A binder for this bacterial cyclophilin-like domain-containing protein faces a mixed surface, where exposed aromatic rings lie among charged and polar side chains. Covering the rings is favorable, but any polar group that loses its water in the process needs a new partner. The binder here is a nanobody.

Target sequence: MKADMRIKSDVYSITLNNTKAAKDFAAMMPITLTLEDYAGSEKISDLPSRLDRSDSPAGTDAKKGDIAYYAPWGNIALFYGDARFAHGLVALGKIDEGSKMLSLYGNRFEATFEISE

Starting nanobody: EVQLVESGGGVVQPGGSLRLSCAASGFTSINSITFWYRQAAGIERELIAAIDYNGNGRYVDSVKGRFTISRDNSENTMYLQMNSLRAEDTGLYYCARLENANNYFADMDDMDSWGQGTLVTVSS

Here is the predicted structure of the unmutated complex.
């Protein structure tokens, strides 16, 4: 499933996986999230509701470009650095290209997600 | 080495409040995170809250709205304000610390240090 992430005038293509959690995230679209930087490796935002992770592994790692959900806190994470394995981390998909550009928007900015196909 | 000491546990009636402290001594890193876990008898430790190096608090659903995590200006002491306490909140409360954190999350096995725990008993 394809979606677009718009930040200011920039548009990034996103590919979501077929998990229930990814479908729950897609069902919130169009949605605008305020992203905040964490540790220079990811951008995070709380989601308005919990995602169904019943068909996802108990945990995963993440690589730069990945999009994941951290179930204990209920947030989405956009990675522009790698993350070690964590229980409760749920893979949603990836930013197809340009994830390194996330570091250039500052500590706090809005991103609008909408289904593209 | 970072040493962690919890304090502030005690006996309280349902609906009451307690404030726990976690005092850190030794070296600290610029991007550390402090976590609170709790452990009831016969159950594994469970994550309840964290505060990152920017001062942002995070909470699991079972304590959200009742517990508030904070830190003093020295950054060496972190607090857990627990309000509207219930019998289910009874347990040993541990603080744990991850130094040089690259993410706001981690597994228990990744923690650099743990406190000894402070006992909270909620009973009538």
């Amino acid at each position: 499933m394809k979606a677009d992430m718009r930040i200011k005038s920039d548009v990034y293509s996103i590919t979501l996986n077929n998990t229930k959690a990814a479908k729950d995230f897609a069902a919130m679209m169009p949605i605008t999230l305020t992203l905040e930087d964490y540790a220079g490796s990811e951008k995070i935002s709380d989601l308005p509701s919990r995602l169904d992770r019943s068909d996802s592994p108990a945990g995963t790692d993440a690589k730069k470009g990945d999009i994941a959900y951290y179930a204990p806190w209920g947030n989405i994470a956009l990675f522009y650095g790698d993350a070690r394995f964590a229980h409760g981390l749920v893979a949603l998909g990836k930013i197809d290209e340009g994830s390194k550009m996330l570091s250039l928007y500052g500590n706090r900015f809005e991103a609008t997600f909408e289904i593209s196909e | 080495e970072v040493q962690l000491v919890e304090s502030g546990g005690g006996v309280v009636q349902p609906g009451g409040s307690l404030r726990l402290s976690c005092a850190a001594s030794g070296f600290t890193s610029i991007n550390s995170i402090t976590f609170w876990y709790r452990q009831a008898a016969g159950i594994e430790r469970e994550l309840i809250a964290a505060i990152d190096y920017n001062g942002n608090g995070r909470y699991v659903d079972s304590v959200k709205g009742r517990f508030t995590i904070s830190r003093d200006n020295s950054e060496n002491t972190m607090y857990l304000q627990m309000n509207s306490l219930r019998a289910e909140d009874t347990g040993l409360y541990y603080c744990a610390r991850l130094e040089n954190a690259n993410n706001y999350f981690a597994d228990m096995d990744d923690m650099d240090s743990w406190g000894q725990g402070t006992l909270v008993t909620v009973s009538s």

All structures and outcomes below are computed from models of the interface, and none is measured. Residues are numbered sequentially along each chain, without an antibody numbering scheme. Each step modifies the best design so far, called the parent.

The first step puts lysine in place of the binder's Arg58 and phenylalanine in place of Tyr104. Arg58, in CDR2, rests against target Trp73. Tyr104, in CDR3, lies among target Tyr38, Glu42, Ile44, Tyr70 and Trp73 and hydrogen-bonds to Asn75. Predicted binding with this pair worsens. The variant cannot be placed reliably on the target, so contacts offer no explanation.

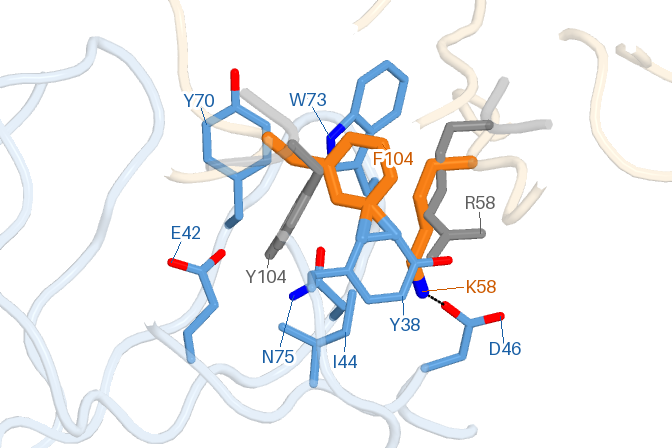
Phe104 and Lys58 (orange) and the old side chains (gray) are shown with target Tyr38, Trp73 and Asn75 (blue). The close-ups each come from a single predicted structure, whose polar contacts are dashed; the text goes by what most predictions agree on, which may be fewer bonds.

The next step tries phenylalanine in place of Ile33, a CDR1 residue touching target Tyr38, and lysine in place of Tyr104. These changes sharply decrease predicted affinity. No dependable pose emerges, though burying a charge among aromatic rings may be costly.

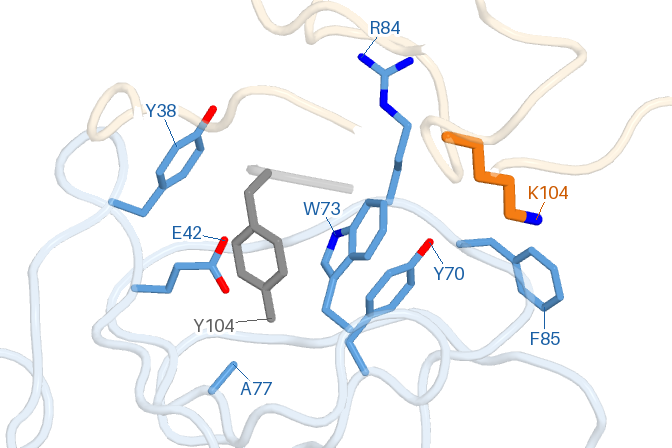
Lys104, overlaid on the parent's pose, is shown with target Tyr38, Glu42 and Trp73.

Leucine goes in place of Tyr59, which grazes target Pro72 and Trp73, and valine in place of Asn102, which has a backbone hydrogen bond with target Ser41. Adding both should make binding much weaker. The model settles on no clear arrangement, leaving the cause open.

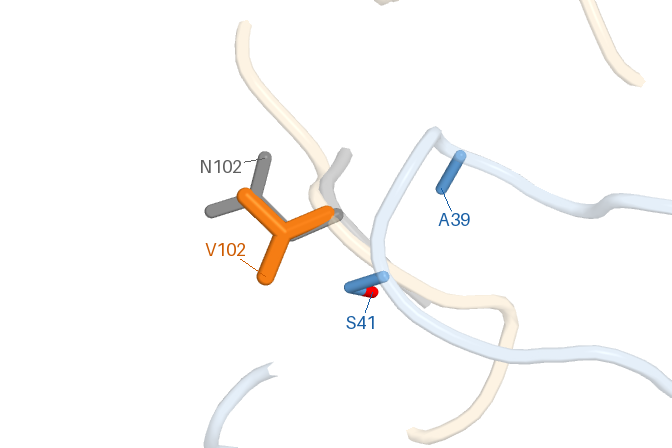
Val102 is shown with target Ala39 and Ser41.

Phenylalanine in place of Tyr104 is now paired with serine in place of Asp107, a CDR3 residue that touches target Ala86 and hydrogen-bonds to the backbone and side chain of His87. Modelled binding worsens greatly. The pose is uncertain, but serine may be too short to keep those bonds.

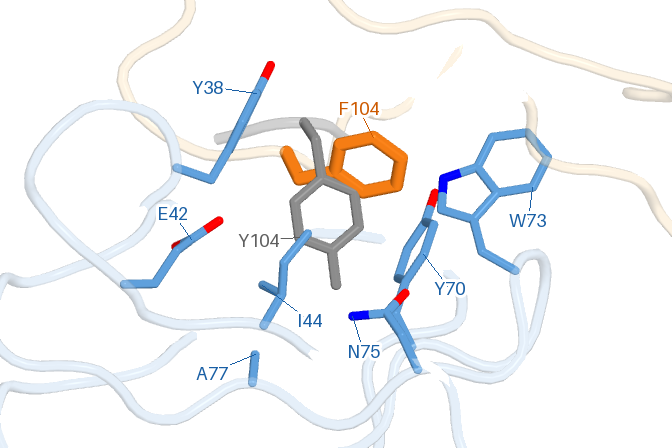
Phe104 is shown with target Tyr38, Tyr70 and Asn75.

Isoleucine in place of Arg58, beside target Trp73, next accompanies phenylalanine in place of Tyr104. The pair greatly decreases computed affinity, and no trustworthy pose results. This variant differs from the first only at position 58, suggesting that lysine suits it better than isoleucine.

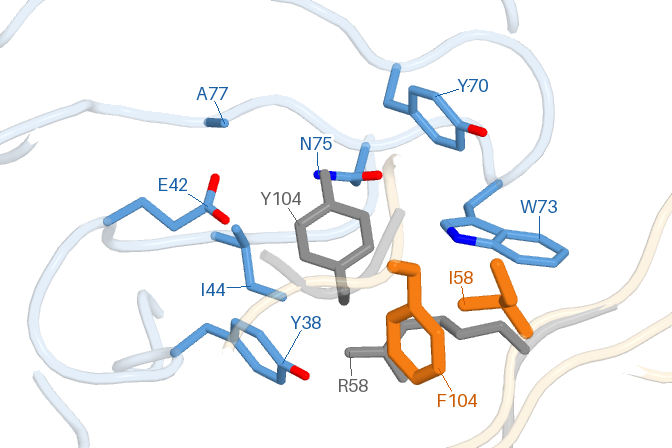
Phe104 and Ile58, overlaid on the parent's pose, are shown with target Ile44, Trp73 and Asn75.

The same positions then receive lysine in place of Arg58 and isoleucine in place of Tyr104. These substitutions should make binding tighter, and the variant becomes the parent. Lys58 keeps the Trp73 contact, forms a salt bridge with target Asp46 and hydrogen-bonds to Asn75. Ile104 touches target Tyr38 and has backbone hydrogen bonds with Glu42 and Trp73. The new charge pair plausibly helps, but position 104 also matters, since Lys58 fares worse alongside phenylalanine.

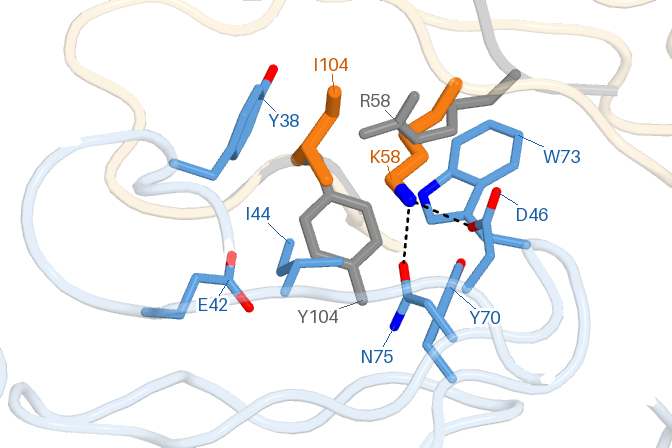
Ile104 and Lys58 are shown with target Tyr38, Asp46 and Trp73.

Methionine in place of Ile104 comes with tyrosine in place of Phe105, whose ring nestles among target Tyr70, Phe79, Ala83, Ala86 and Leu89. Predicted binding worsens. Tyr105 hydrogen-bonds to target Glu42 and Asn75 but leaves Ala83 and Ala86, while binder Asn103 loses its bond to Glu42. The hydroxyl may draw the ring out of a better nonpolar fit.

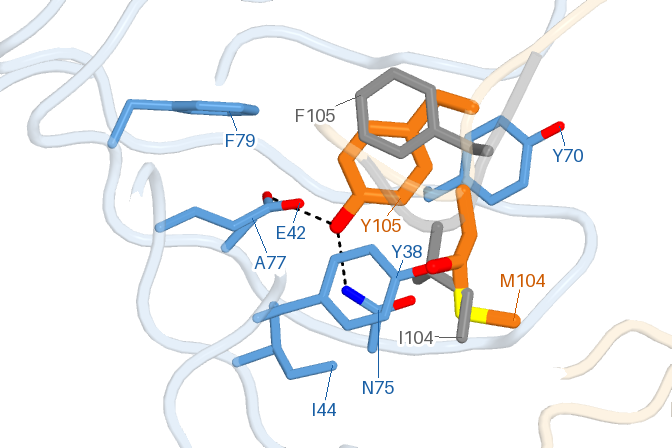
Tyr105 and Met104 are shown with target Glu42, Tyr70, Asn75 and Phe79.

Methionine in place of Ile104 is next combined with arginine in place of Asn56, a CDR2 residue lying against target Tyr38. The changes increase predicted affinity, and both carry forward. Arg56 forms a salt bridge with target Glu36 and hydrogen-bonds to the backbone of Asp37. Met104 keeps the backbone bonds and adds contact with target Ile44. Charge pairing and fuller packing could each contribute.

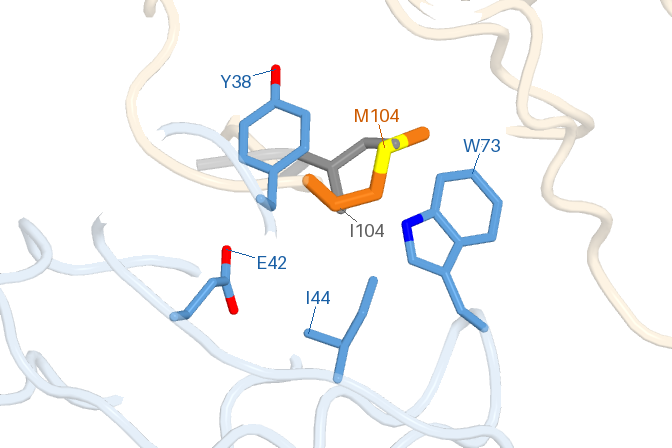
Met104 is shown with target Tyr38, Glu42, Ile44 and Trp73.

Tyrosine now goes in place of Met104, against target Tyr38 and Ile44, and serine in place of Asp109, which has no lasting target contact. Adding these should make binding tighter, and this variant becomes the parent. Tyr104 has the same partners as methionine, and Ser109 gains none, so the contacts do not explain the improvement.

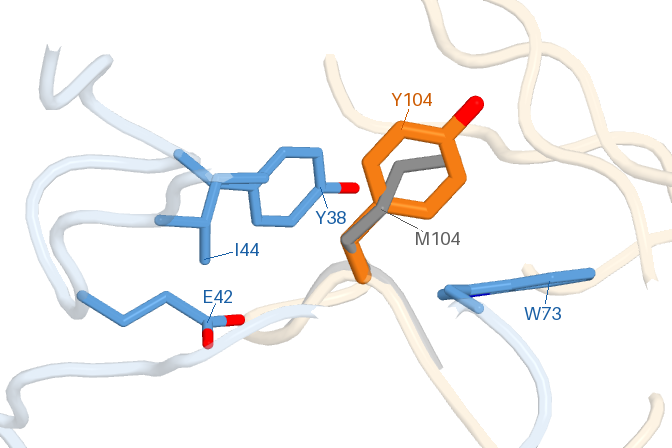
Tyr104 is shown with target Tyr38, Glu42, Ile44 and Trp73.

The following step puts phenylalanine in place of Asn31, at the fringe of target Tyr38, and tyrosine in place of Asp107, the partner of target His87. Computed binding worsens markedly. No reliable complex is obtained, though a bulky ring seems unlikely to reproduce the hydrogen bonds of a compact carboxylate.

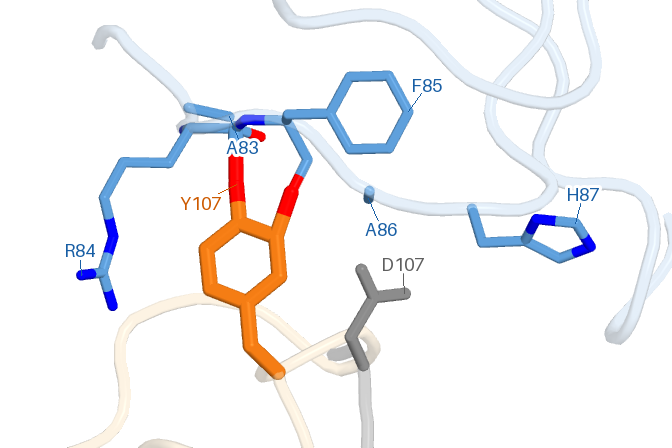
Tyr107 is shown with target Arg84, Ala86 and His87.

Asparagine in place of Arg56, the partner of target Glu36, is paired with methionine in place of Tyr104. The changes decrease predicted affinity. Asn56 touches target Tyr38 but lacks the links to Glu36 and Asp37, and Met104 here misses Ile44. Either loss could account for the decline.

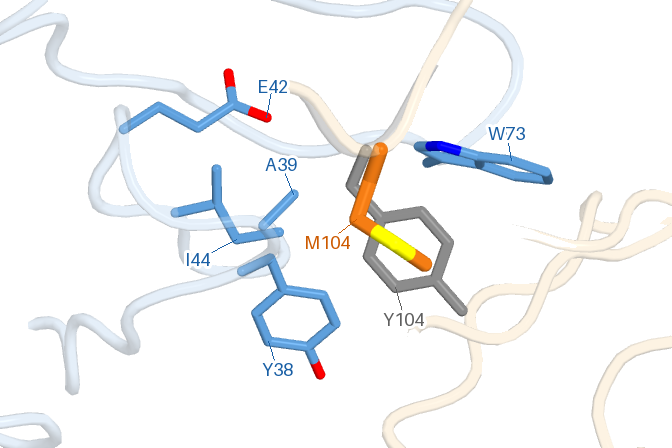
Met104 is shown with target Tyr38, Ile44 and Trp73.

In CDR3, aspartate goes in place of Asn102, now only skimming the target, and serine in place of Asn103, which hydrogen-bonds to target Glu42 and touches Ala83. Together they should make binding much weaker. Asp102 makes a backbone hydrogen bond with target Ser41, but Ser103 scarcely reaches the surface. The lost bond and an added negative charge near Glu42 are both plausible causes.

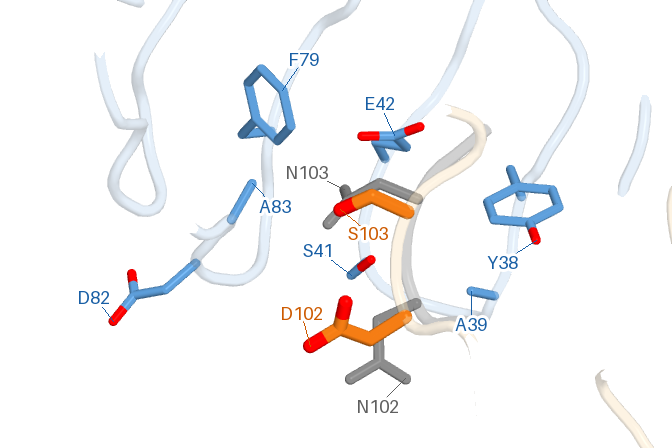
Ser103 and Asp102 are shown with target Ser41, Glu42 and Ala83.

Methionine in place of Tyr104 is then joined by tyrosine in place of Phe105, in the hollow by target Phe79 and Leu89. Predicted binding worsens substantially. Met104 misses target Ile44, Tyr105 again bonds to Glu42 and Asn75, and binder Asn103 loses its packing against the target. The recurring pattern suggests that new hydrogen bonds need not repay the packing they disturb.

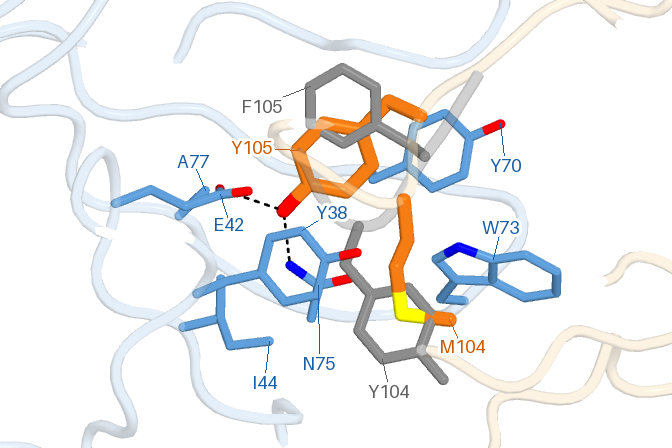
Tyr105 and Met104 are shown with target Glu42, Tyr70 and Asn75.

Another step puts phenylalanine in place of Tyr104, beside target Tyr38, and glycine in place of Asp107, beside target His87. These changes strongly decrease modelled affinity. The binder's placement is unresolved, but glycine has no side chain to offer His87 and may also loosen the loop.

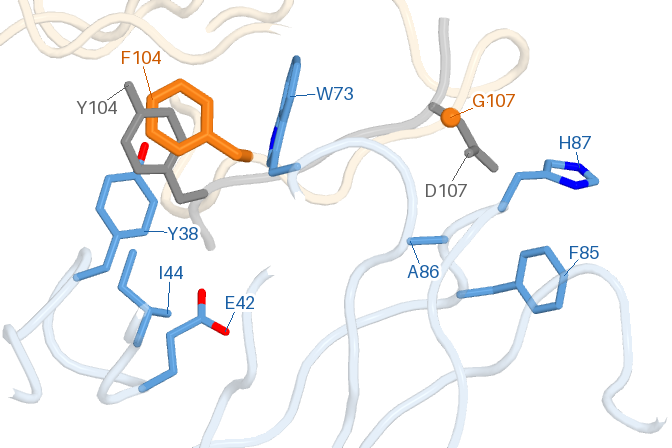
Phe104 and Gly107 are shown with target Tyr38, Trp73 and His87.

Histidine goes in place of Arg56, which engages target Glu36 and Asp37, and valine in place of Ala106, which brushes target Tyr70. Adding both should make binding far weaker. There is no firm pose to inspect, although histidine, shorter and mostly neutral, would probably give up the salt bridge.

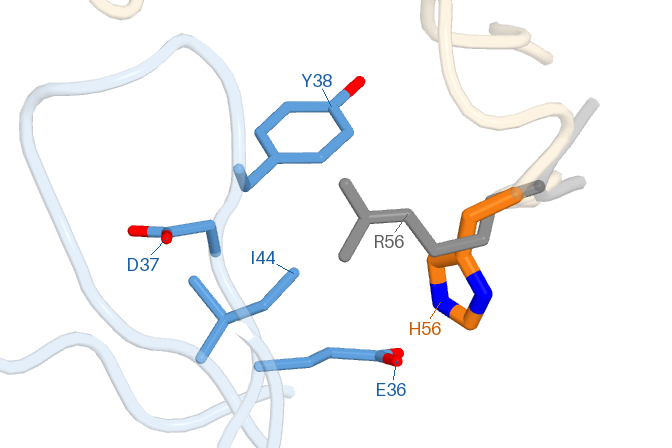
His56 is shown with target Glu36, Asp37 and Tyr38.

Arginine is introduced in place of both Phe35 and Lys58. Each old residue touches target Trp73, and Lys58 also pairs with Asp46. Predicted binding worsens severely, and the geometry becomes uncertain. A charge at position 35 may spoil the packing around Trp73, but the effects of the two substitutions cannot be separated.

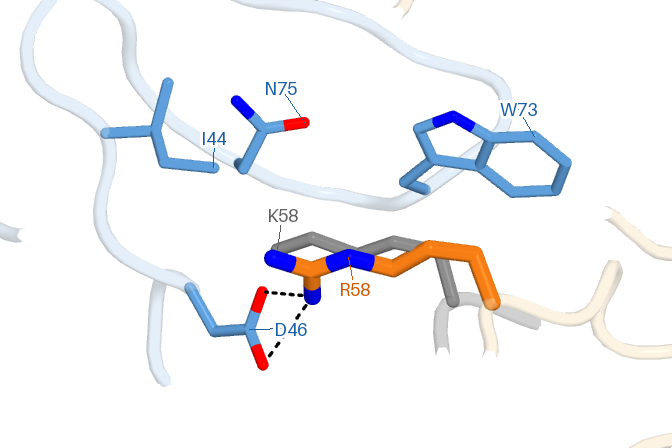
Arg58 is shown with target Asp46, Trp73 and Asn75.

Tyrosine in place of Ala106, near target Tyr70, is combined with methionine in place of Asp107, against target Ala86 and His87. The pair greatly decreases expected affinity. With no convincing pose, crowding at position 106 and lost hydrogen bonds at 107 remain conjectures.

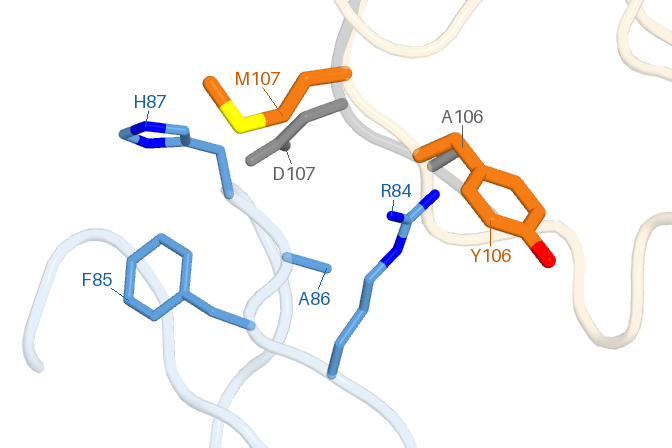
Met107 and Tyr106 are shown with target Arg84, Phe85, Ala86 and His87.

The best design overall is the parent formed in the ninth step. It carries Arg56, Lys58 and Ser109, with position 104 back at tyrosine. It is predicted to bind far better than the start, though its modelled interface is only moderately certain.

Final nanobody: EVQLVESGGGVVQPGGSLRLSCAASGFTSINSITFWYRQAAGIERELIAAIDYNGRGKYVDSVKGRFTISRDNSENTMYLQMNSLRAEDTGLYYCARLENANNYFADMSDMDSWGQGTLVTVSS

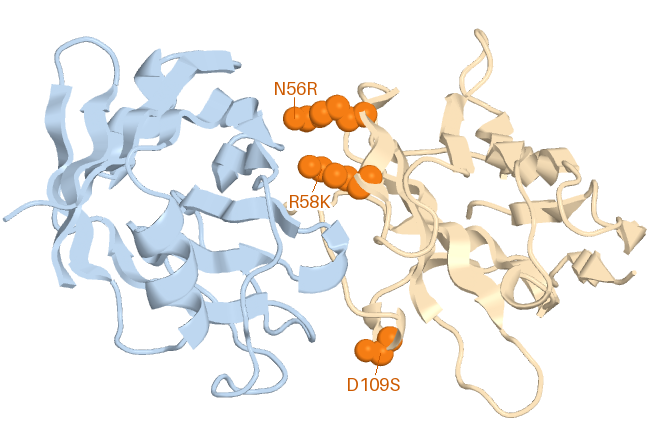
The final complex is shown with the target pale blue, the binder pale orange and the side chains that differ from the start as orange spheres.

The predictions favor a binder that covers the target's aromatic rings and pairs with the charges around them. In CDR2, this means long, positive side chains: Arg56 for target Glu36 and Lys58 for target Asp46. Binder Phe35, Leu47, Ala50 and Val60 give target Trp73 nonpolar surroundings, while Ile33 and Tyr53 help cover target Tyr38.

In CDR3, the models favor Asn103 bonded to target Glu42, an unsubstituted Phe105 ring in the nonpolar hollow, and Asp107 bonded to target His87. Position 104 lies against target Tyr38 and anchors the loop through backbone hydrogen bonds, with tyrosine, methionine and isoleucine each appearing in an improved design. At the edges, binder Asp61 and Asp110 pair with target Arg50 and Arg84.

The predictions disfavor phenylalanine or lysine at 104, tyrosine at 105, larger residues at 106, and replacement of Asn102, Asn103 or Asp107. Because the substitutions come in pairs, these cautions are firmest where a loss recurs with different partners, as it does for Phe104 and for the removal of Asp107.